# Minibinder variants against a bacterial DUF4286 domain-containing protein

The target was a bacterial DUF4286 domain-containing protein.

Target sequence: MNLYEIWVDLAPGAKDRELISAIQNWLDHHVQNQTIETYRISRRKFGFGFAPLGEFHITIETSDLAQLDAAFSLTATRTGDVEHLHREVYSRVTNYHAALYRDFPDPQDMR

Starting minibinder: QLSLLEQLKRFLRRTPPEEHPHLFRILVHAAHFIPDDEQRKRAEKVVKELVREEGGGAFTEEAFEELLRELRRRR

In silico complex, binder last:
Amino acid sequence: MNLYEIWVDLAPGAKDRELISAIQNWLDHHVQNQTIETYRISRRKFGFGFAPLGEFHITIETSDLAQLDAAFSLTATRTGDVEHLHREVYSRVTNYHAALYRDFPDPQDMR
Amino acid sequence: QLSLLEQLKRFLRRTPPEEHPHLFRILVHAAHFIPDDEQRKRAEKVVKELVREEGGGAFTEEAFEELLRELRRRR
């Protein structure tokens, strides 16, 4: 599984429930279109290590890079719904960080 | 510590060649979707350098510029 990990903070004036609803609307659309397998939203309770990690953490799971490519392409398309859904998320966040992870070990490592 | 470019080269080398076109497209999109202007421009520059050095037949500098131009038009 590929794990696209995103960390963000709430933008000044934004509301946490509105951000979560926006993320759900956006990523549920991707699940329905099968451009991602699933996602998870979590909120930080506390952290050591003092990294500048955002309060909200989103994990997006795809089965391969082809699926992840399709997810990004759909988000970039001006088909209205997806562009709007994504804008509703990024207008409410700051301190954006993202990284691609994978399961380790995975079937490729086992070969 | 490895630079971002070196980390991306390692990722590329561990990725099966048939997936390289997908990898490059993912990197261009991921960089473009960074909200912060300064960080976005830095990431796009690193991806452009990777394409120039490692793209080969899988992803050309022309493909990079075309995709990035299209993404910027939508912004």

All structures and changes in binding described here were predicted by computation, and none was measured.

## 1. H29->M + R74->N

The binder substitutions H29->M + R74->N gave a predicted gain over the starting design. On helix 2, M29 kept the histidine's contact with target F72 and also reached D69. On helix 4, N74 retained a hydrogen bond to the backbone of target A76 and added a backbone hydrogen bond with R78. A flexible hydrophobe beside F72 and one less positive charge beside R78 may both have helped. This variant became the baseline.

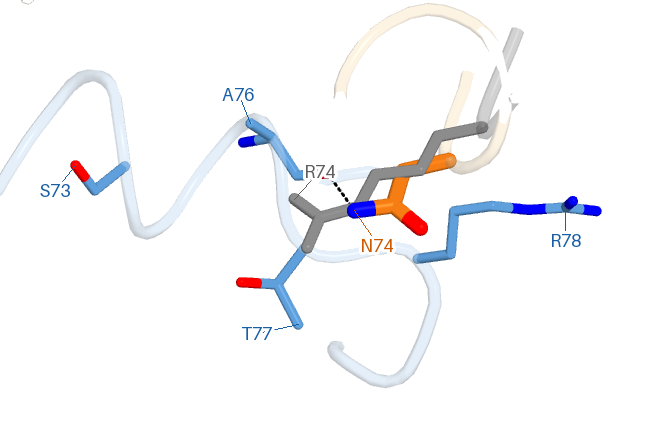
Binder R74->N beside target A76, T77 and R78, with the old side chain in gray, the new one in orange and target residues in blue. Throughout, dashed lines are the polar contacts of just the one model drawn; only those that persist from model to model count as bonds in the text.

## 2. F11->V + E19->L + R25->S

A large predicted loss followed from F11->V + E19->L + R25->S. In the baseline, binder F11 rested against target L100, E19 lay against target L65, and R25 made a salt bridge with target D69 and a hydrogen bond to S73. The variant could not be placed reliably on the target, so its contacts were unknown. Serine cannot form that salt bridge, which was one possible cause.

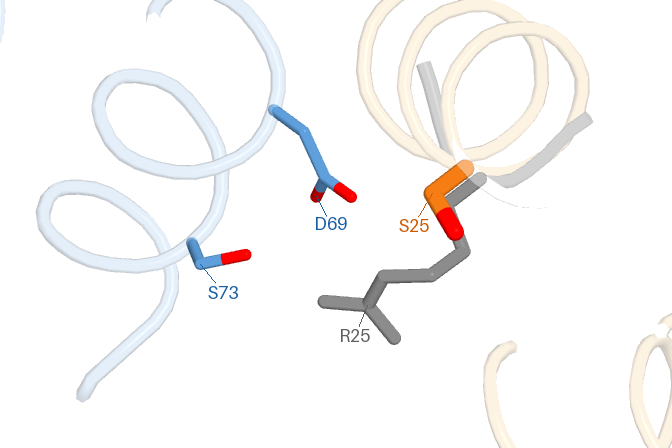
Binder R25->S near target D69 and S73, with the variant superimposed on the earlier design's pose.

## 3. L23->Y + M29->W + A30->G

Changing helix 2 with L23->Y + M29->W + A30->G produced a predicted loss. Y23 made fuller contact with target L65, and W29 extended to target S73. However, G30 gave up the alanine's contact with target F72, while binder F11 left target L100 and binder F33 left target A76. The larger rings may have shifted the fit, and glycine may have destabilized the helix.

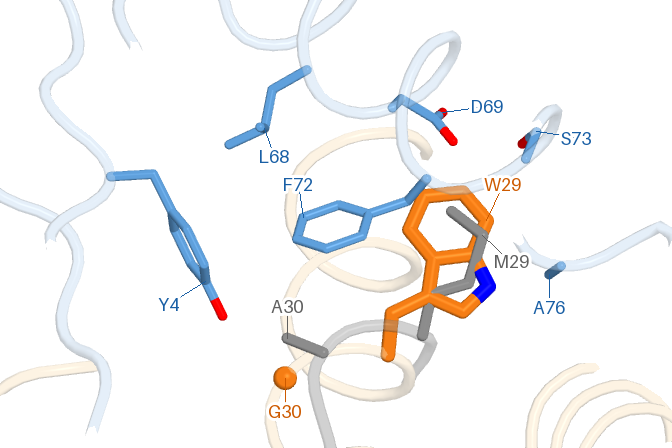
Binder M29->W + A30->G among target Y4, D69, F72 and S73.

## 4. R25->A + F33->L + R75->A

R25->A + F33->L + R75->A came out as a predicted loss. A25 lacked the arginine's salt bridge to target D69 and hydrogen bond to S73. Further along helix 2, F33 had contacted target F72, T75, A76 and H86, whereas leucine reached only F72. At the binder's last residue, a backbone hydrogen bond moved from target R87 to R78. The helix 2 substitutions seemed the likelier causes, although neither was isolated.

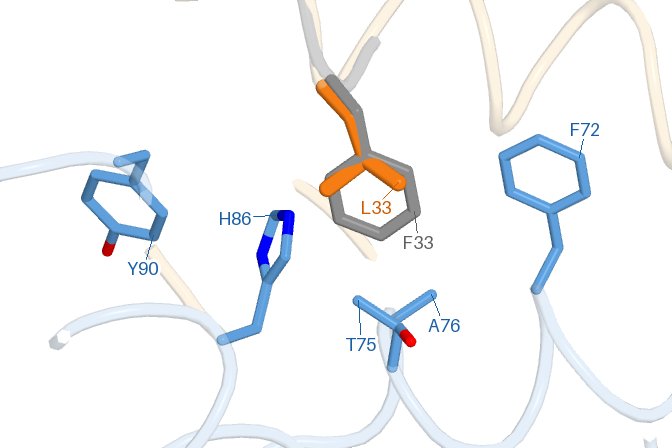
Binder F33->L with target F72, T75, A76 and H86.

## 5. R25->N + F33->I + P35->A

With R25->N + F33->I + P35->A, the predicted loss was large. N25 could hydrogen-bond to target D69 but had no charge for a salt bridge. I33 left the phenylalanine's site and touched target Y96 instead. In the following binder loop, A35 lost the proline's contacts with target Y90 and Y96. Weakening several neighboring anchors at once probably accounted for the size of the effect.

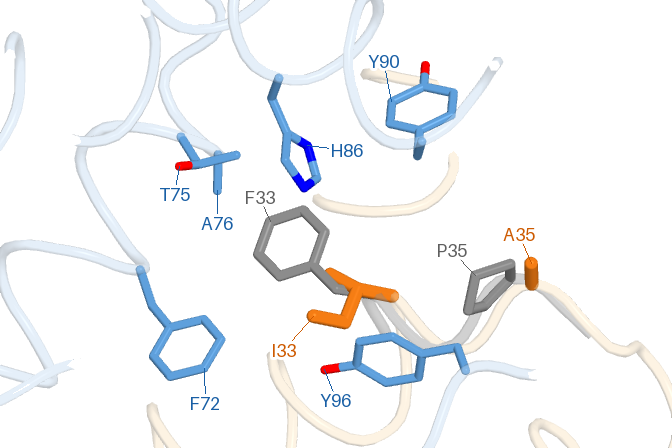
Binder F33->I + P35->A near target F72, H86, Y90 and Y96.

## 6. F11->I + L23->I + P35->I

The variant F11->I + L23->I + P35->I showed a predicted loss. On helix 1, I11 no longer reached target L100, and in the loop I35 kept target Y96 but not Y90. I23 sat more closely against target L65, while the binder's R75 came near the like charge of target R78. The rings at binder positions 11 and 35 may have matched their surfaces better than a branched chain did.

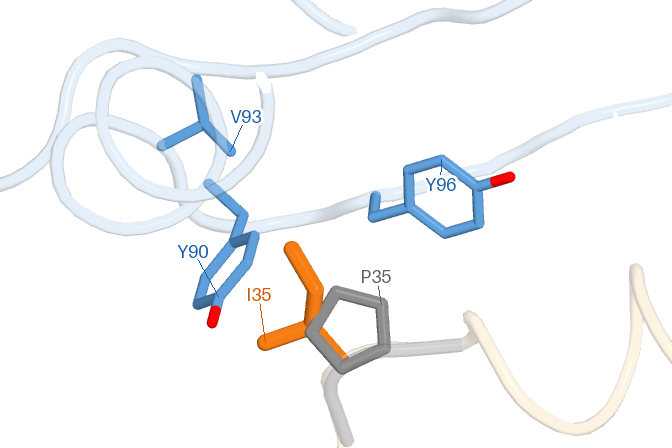
Binder P35->I beside target Y90, V93 and Y96.

## 7. M29->F + I34->W

Pairing M29->F + I34->W led to a predicted loss. F29 stayed on target F72 but exchanged D69 for S73 and A76, and the binder's neighboring A30 lost touch with F72. W34, in the loop, lay against target Y96, which the isoleucine had only grazed. As in variant 3, a rigid ring at position 29 may have fitted less well than methionine.

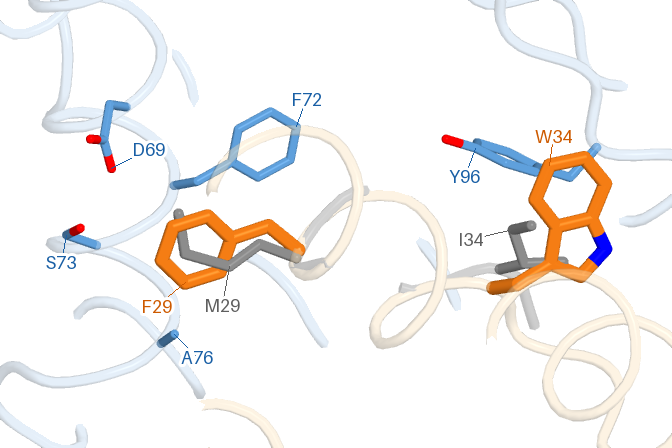
Binder M29->F + I34->W with target D69, F72, S73, A76 and Y96.

## 8. F11->W + E44->I + L50->A

F11->W + E44->I + L50->A brought a predicted gain. W11 lay against target R102 in place of L100, and a broad indole ring generally pairs well with arginine. Elsewhere, binder L23 settled against target L65, A30 met target Y4, and Q39 hydrogen-bonded to the backbone of target Y96. Positions 44 and 50, on helix 3, had no lasting target contact before or after. Tryptophan was the most direct explanation, but an effect through the binder's fold remained possible. All three substitutions entered the baseline.

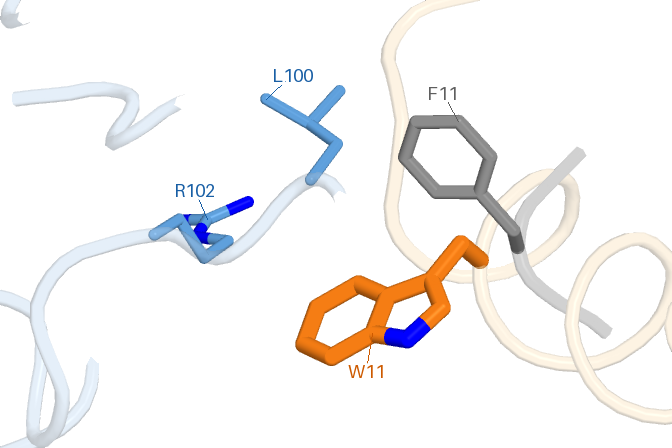
Binder F11->W next to target L100 and R102.

## 9. W11->N + I26->L + A30->N

The result of W11->N + I26->L + A30->N was a predicted loss. N11 formed a hydrogen bond to target R102 and N30 formed one to target Y4, while L26 kept the isoleucine's partners, target L65, L68, D69 and F72. Meanwhile, binder F33 slipped off target T75 and H86, and binder I34 off target Y96. The new hydrogen bonds, which must compete with water, apparently did not repay the lost packing.

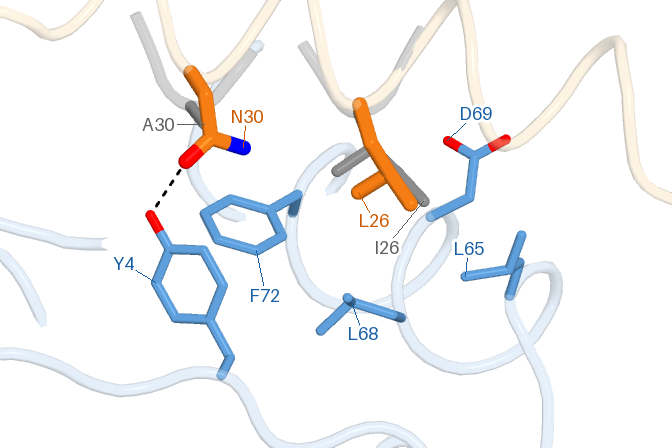
Binder I26->L + A30->N among target Y4, L65, L68, D69 and F72.

## 10. E19->V + L23->S + I26->L

On helix 2, E19->V + L23->S + I26->L caused a large predicted loss. S23 only brushed target L65, and L26 held target L68 and F72 but lost L65 and D69. Position 19 went from marginal contact to none that persisted. Because L26 had kept all its partners in variant 9, its retreat here probably depended on the accompanying substitutions, such as the small polar serine facing a hydrophobic surface.

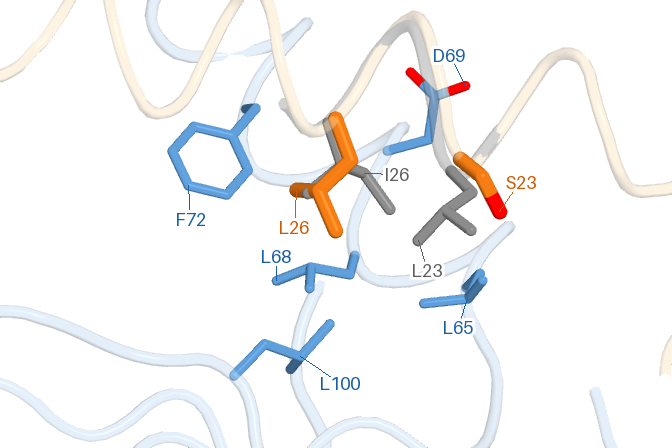
Binder L23->S + I26->L beside target L65, L68, D69 and F72.

## 11. T15->L + K45->R

Predicted binding was essentially unchanged by T15->L + K45->R. L15, in the loop after helix 1, made fuller contact with target L65 than threonine had, and position 45 on helix 3 stayed out of the interface. The extra hydrophobic contact brought no evident benefit, and neither substitution was kept.

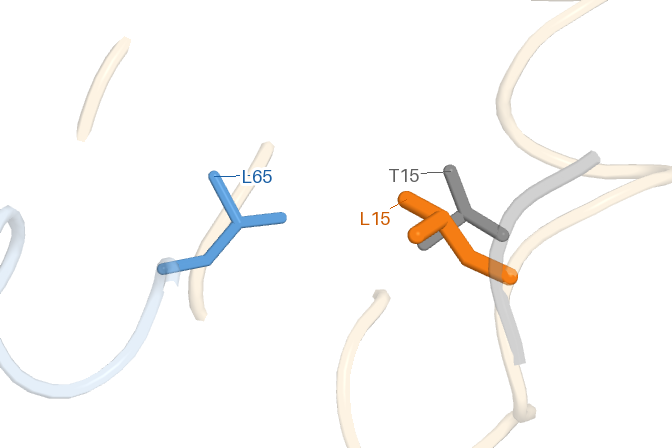
Binder T15->L next to target L65.

## 12. R14->P + I26->V + F33->T

A large predicted loss came with R14->P + I26->V + F33->T. V26, one carbon smaller than isoleucine, no longer reached target L65. T33 kept target F72 and H86 but lost T75 and A76. P14 only skimmed the target around R102, much as the arginine had. Shrinking two central hydrophobic side chains probably left the interface underfilled, although proline could also have constrained the binder's loop.

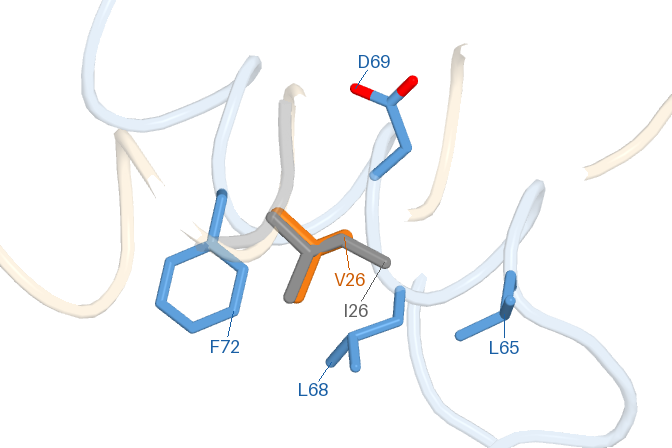
Binder I26->V with target L65, L68, D69 and F72.

## 13. L23->I + E66->A + R75->E

Combining L23->I + E66->A + R75->E yielded a predicted gain. Binder R75 had been at the fringe of target E83, whereas E75 made a backbone hydrogen bond with target R78, and its negative charge plausibly suited that arginine. I23 preserved the contact with target L65, and binder position 66 on helix 4 remained outside the interface. Binder W11 also shifted from target R102 onto L65 and L100. I23 had appeared in a predicted loss in variant 6, so its own contribution was unclear. All three substitutions were carried into the baseline.

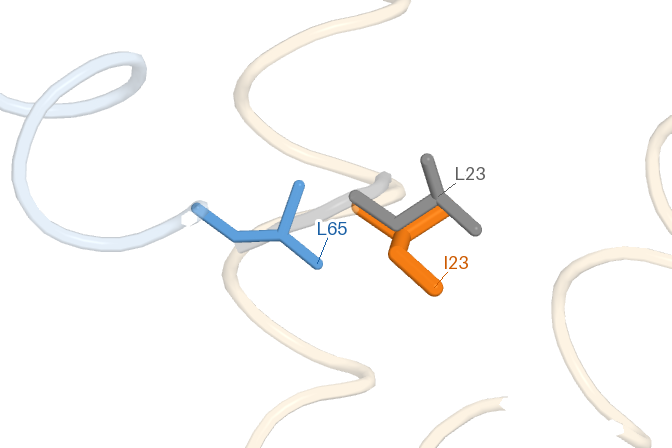
Binder L23->I beside target L65.

## 14. M29->Y + N74->W

M29->Y + N74->W resulted in a large predicted loss. Y29 stayed on target F72 but traded D69 for S73, and binder A30 lost its contact with F72, as it had beside F29 in variant 7. W74 leaned on target T77 and R78 without the asparagine's hydrogen bonds to A76 and R78. This target loop seemed to favor hydrogen bonding over bulk, though the ring at position 29 may have shared the cost.

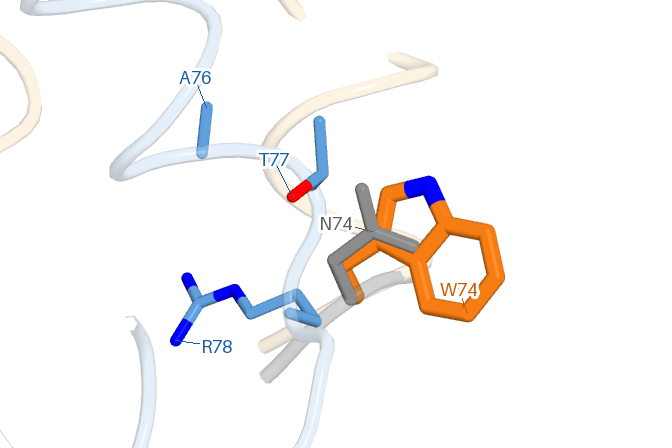
Binder N74->W near target A76, T77 and R78.

## 15. L8->F + L12->I + T15->L

For L8->F + L12->I + T15->L, the outcome was a large predicted loss. Positions 8 and 12 on helix 1 made no persistent target contact in either design, and position 15 remained at the edge of target L65. The contacts did not explain the result. Disturbed packing within the binder was one possibility.

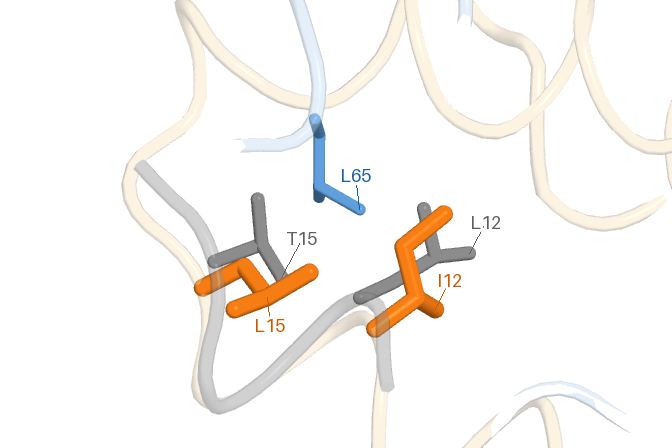
Binder L12->I + T15->L shown with target L65.

## 16. T15->L + K45->R + E75->R

T15->L + K45->R + E75->R registered a predicted loss. L15 scarcely met target L65, R45 stayed out of contact, and R75 lost the backbone hydrogen bond with target R78. The first two substitutions had been neutral together in variant 11, although on an earlier baseline. That pointed to position 75, where a positive charge probably suited target R78 less well than a negative one.

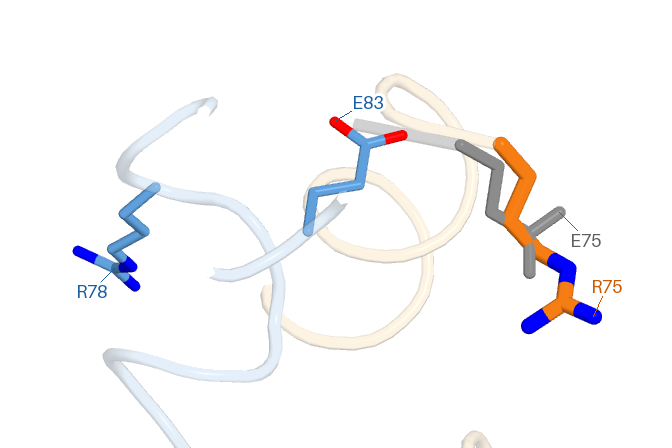
Binder E75->R with target R78 and E83.

## 17. F33->N + P35->A + N74->S

The substitutions F33->N + P35->A + N74->S gave a large predicted loss. Of the phenylalanine's broad contacts, N33 kept only a faint touch on target F72. A35 lost target Y90 and Y96, as in variant 5, and S74 lost the hydrogen bonds to target A76 and R78. Each smaller side chain withdrew from its site, so all three may have contributed.

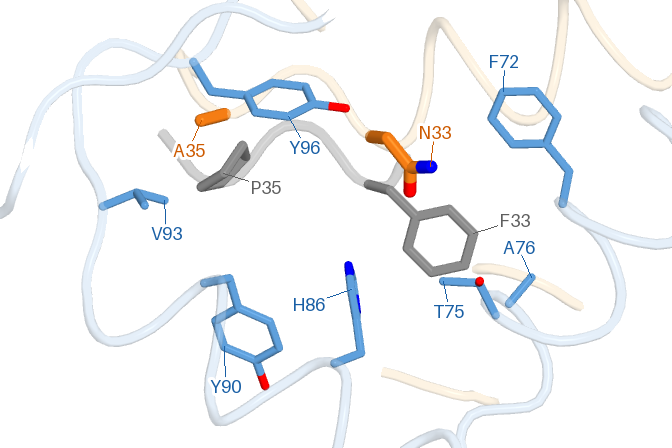
Binder F33->N + P35->A among target F72, T75, A76, H86, Y90 and Y96.

## The final design

The best design was variant 13, a large predicted gain over the start with a confidently modelled interface. It carried F11->W + L23->I + H29->M + E44->I + L50->A + E66->A + R74->N + R75->E.

Final minibinder: QLSLLEQLKRWLRRTPPEEHPHIFRILVMAAHFIPDDEQRKRAIKVVKEAVREEGGGAFTEEAFEALLRELRRNE

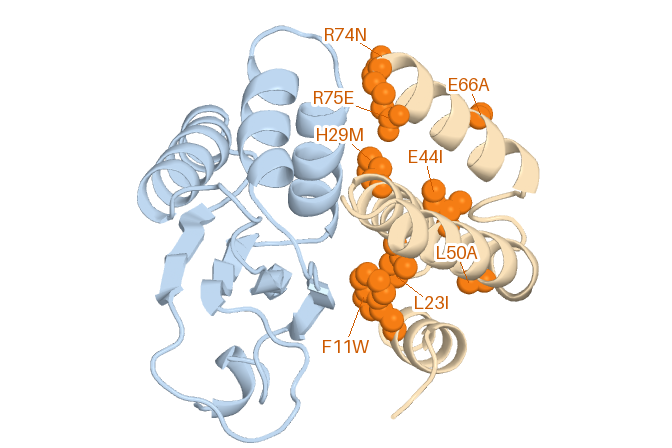
The whole final complex, with the target in pale blue, the binder in pale orange and side chains that differ from the start as orange spheres.

## What the predictions favored

Because every variant combined substitutions, preferences at single positions were inferences. The predictions favored a closely fitted hydrophobic face on binder helix 2: I23 against target L65, I26 across target L65, L68, D69 and F72, and flexible M29 and small A30 at target F72. They also favored aromatic F33 among target F72, T75, A76 and H86, since every variant replacing it showed a predicted loss. On either side, a large aromatic at binder position 11 covered target L65 and L100, and binder P35 met target Y90 and Y96.

The favored polar residues complemented the target's charges and backbone. Binder R25 paired with target D69 and hydrogen-bonded to S73, while binder H22, which was never varied, also bonded to D69. At the binder's C-terminus, neutral N74 and acidic E75 suited the target's surface around A76 and R78.

The predictions argued against smaller or polar replacements at binder positions 11, 23, 26 and 33, against removing R25 or P35, and against aromatic rings at 29, tryptophan at 74 or a positive charge at 75. They also suggested caution with binder L8 and L12, even though both lay outside the interface. Added contacts seldom brought a predicted gain when the established ones on helix 2 were given up for them.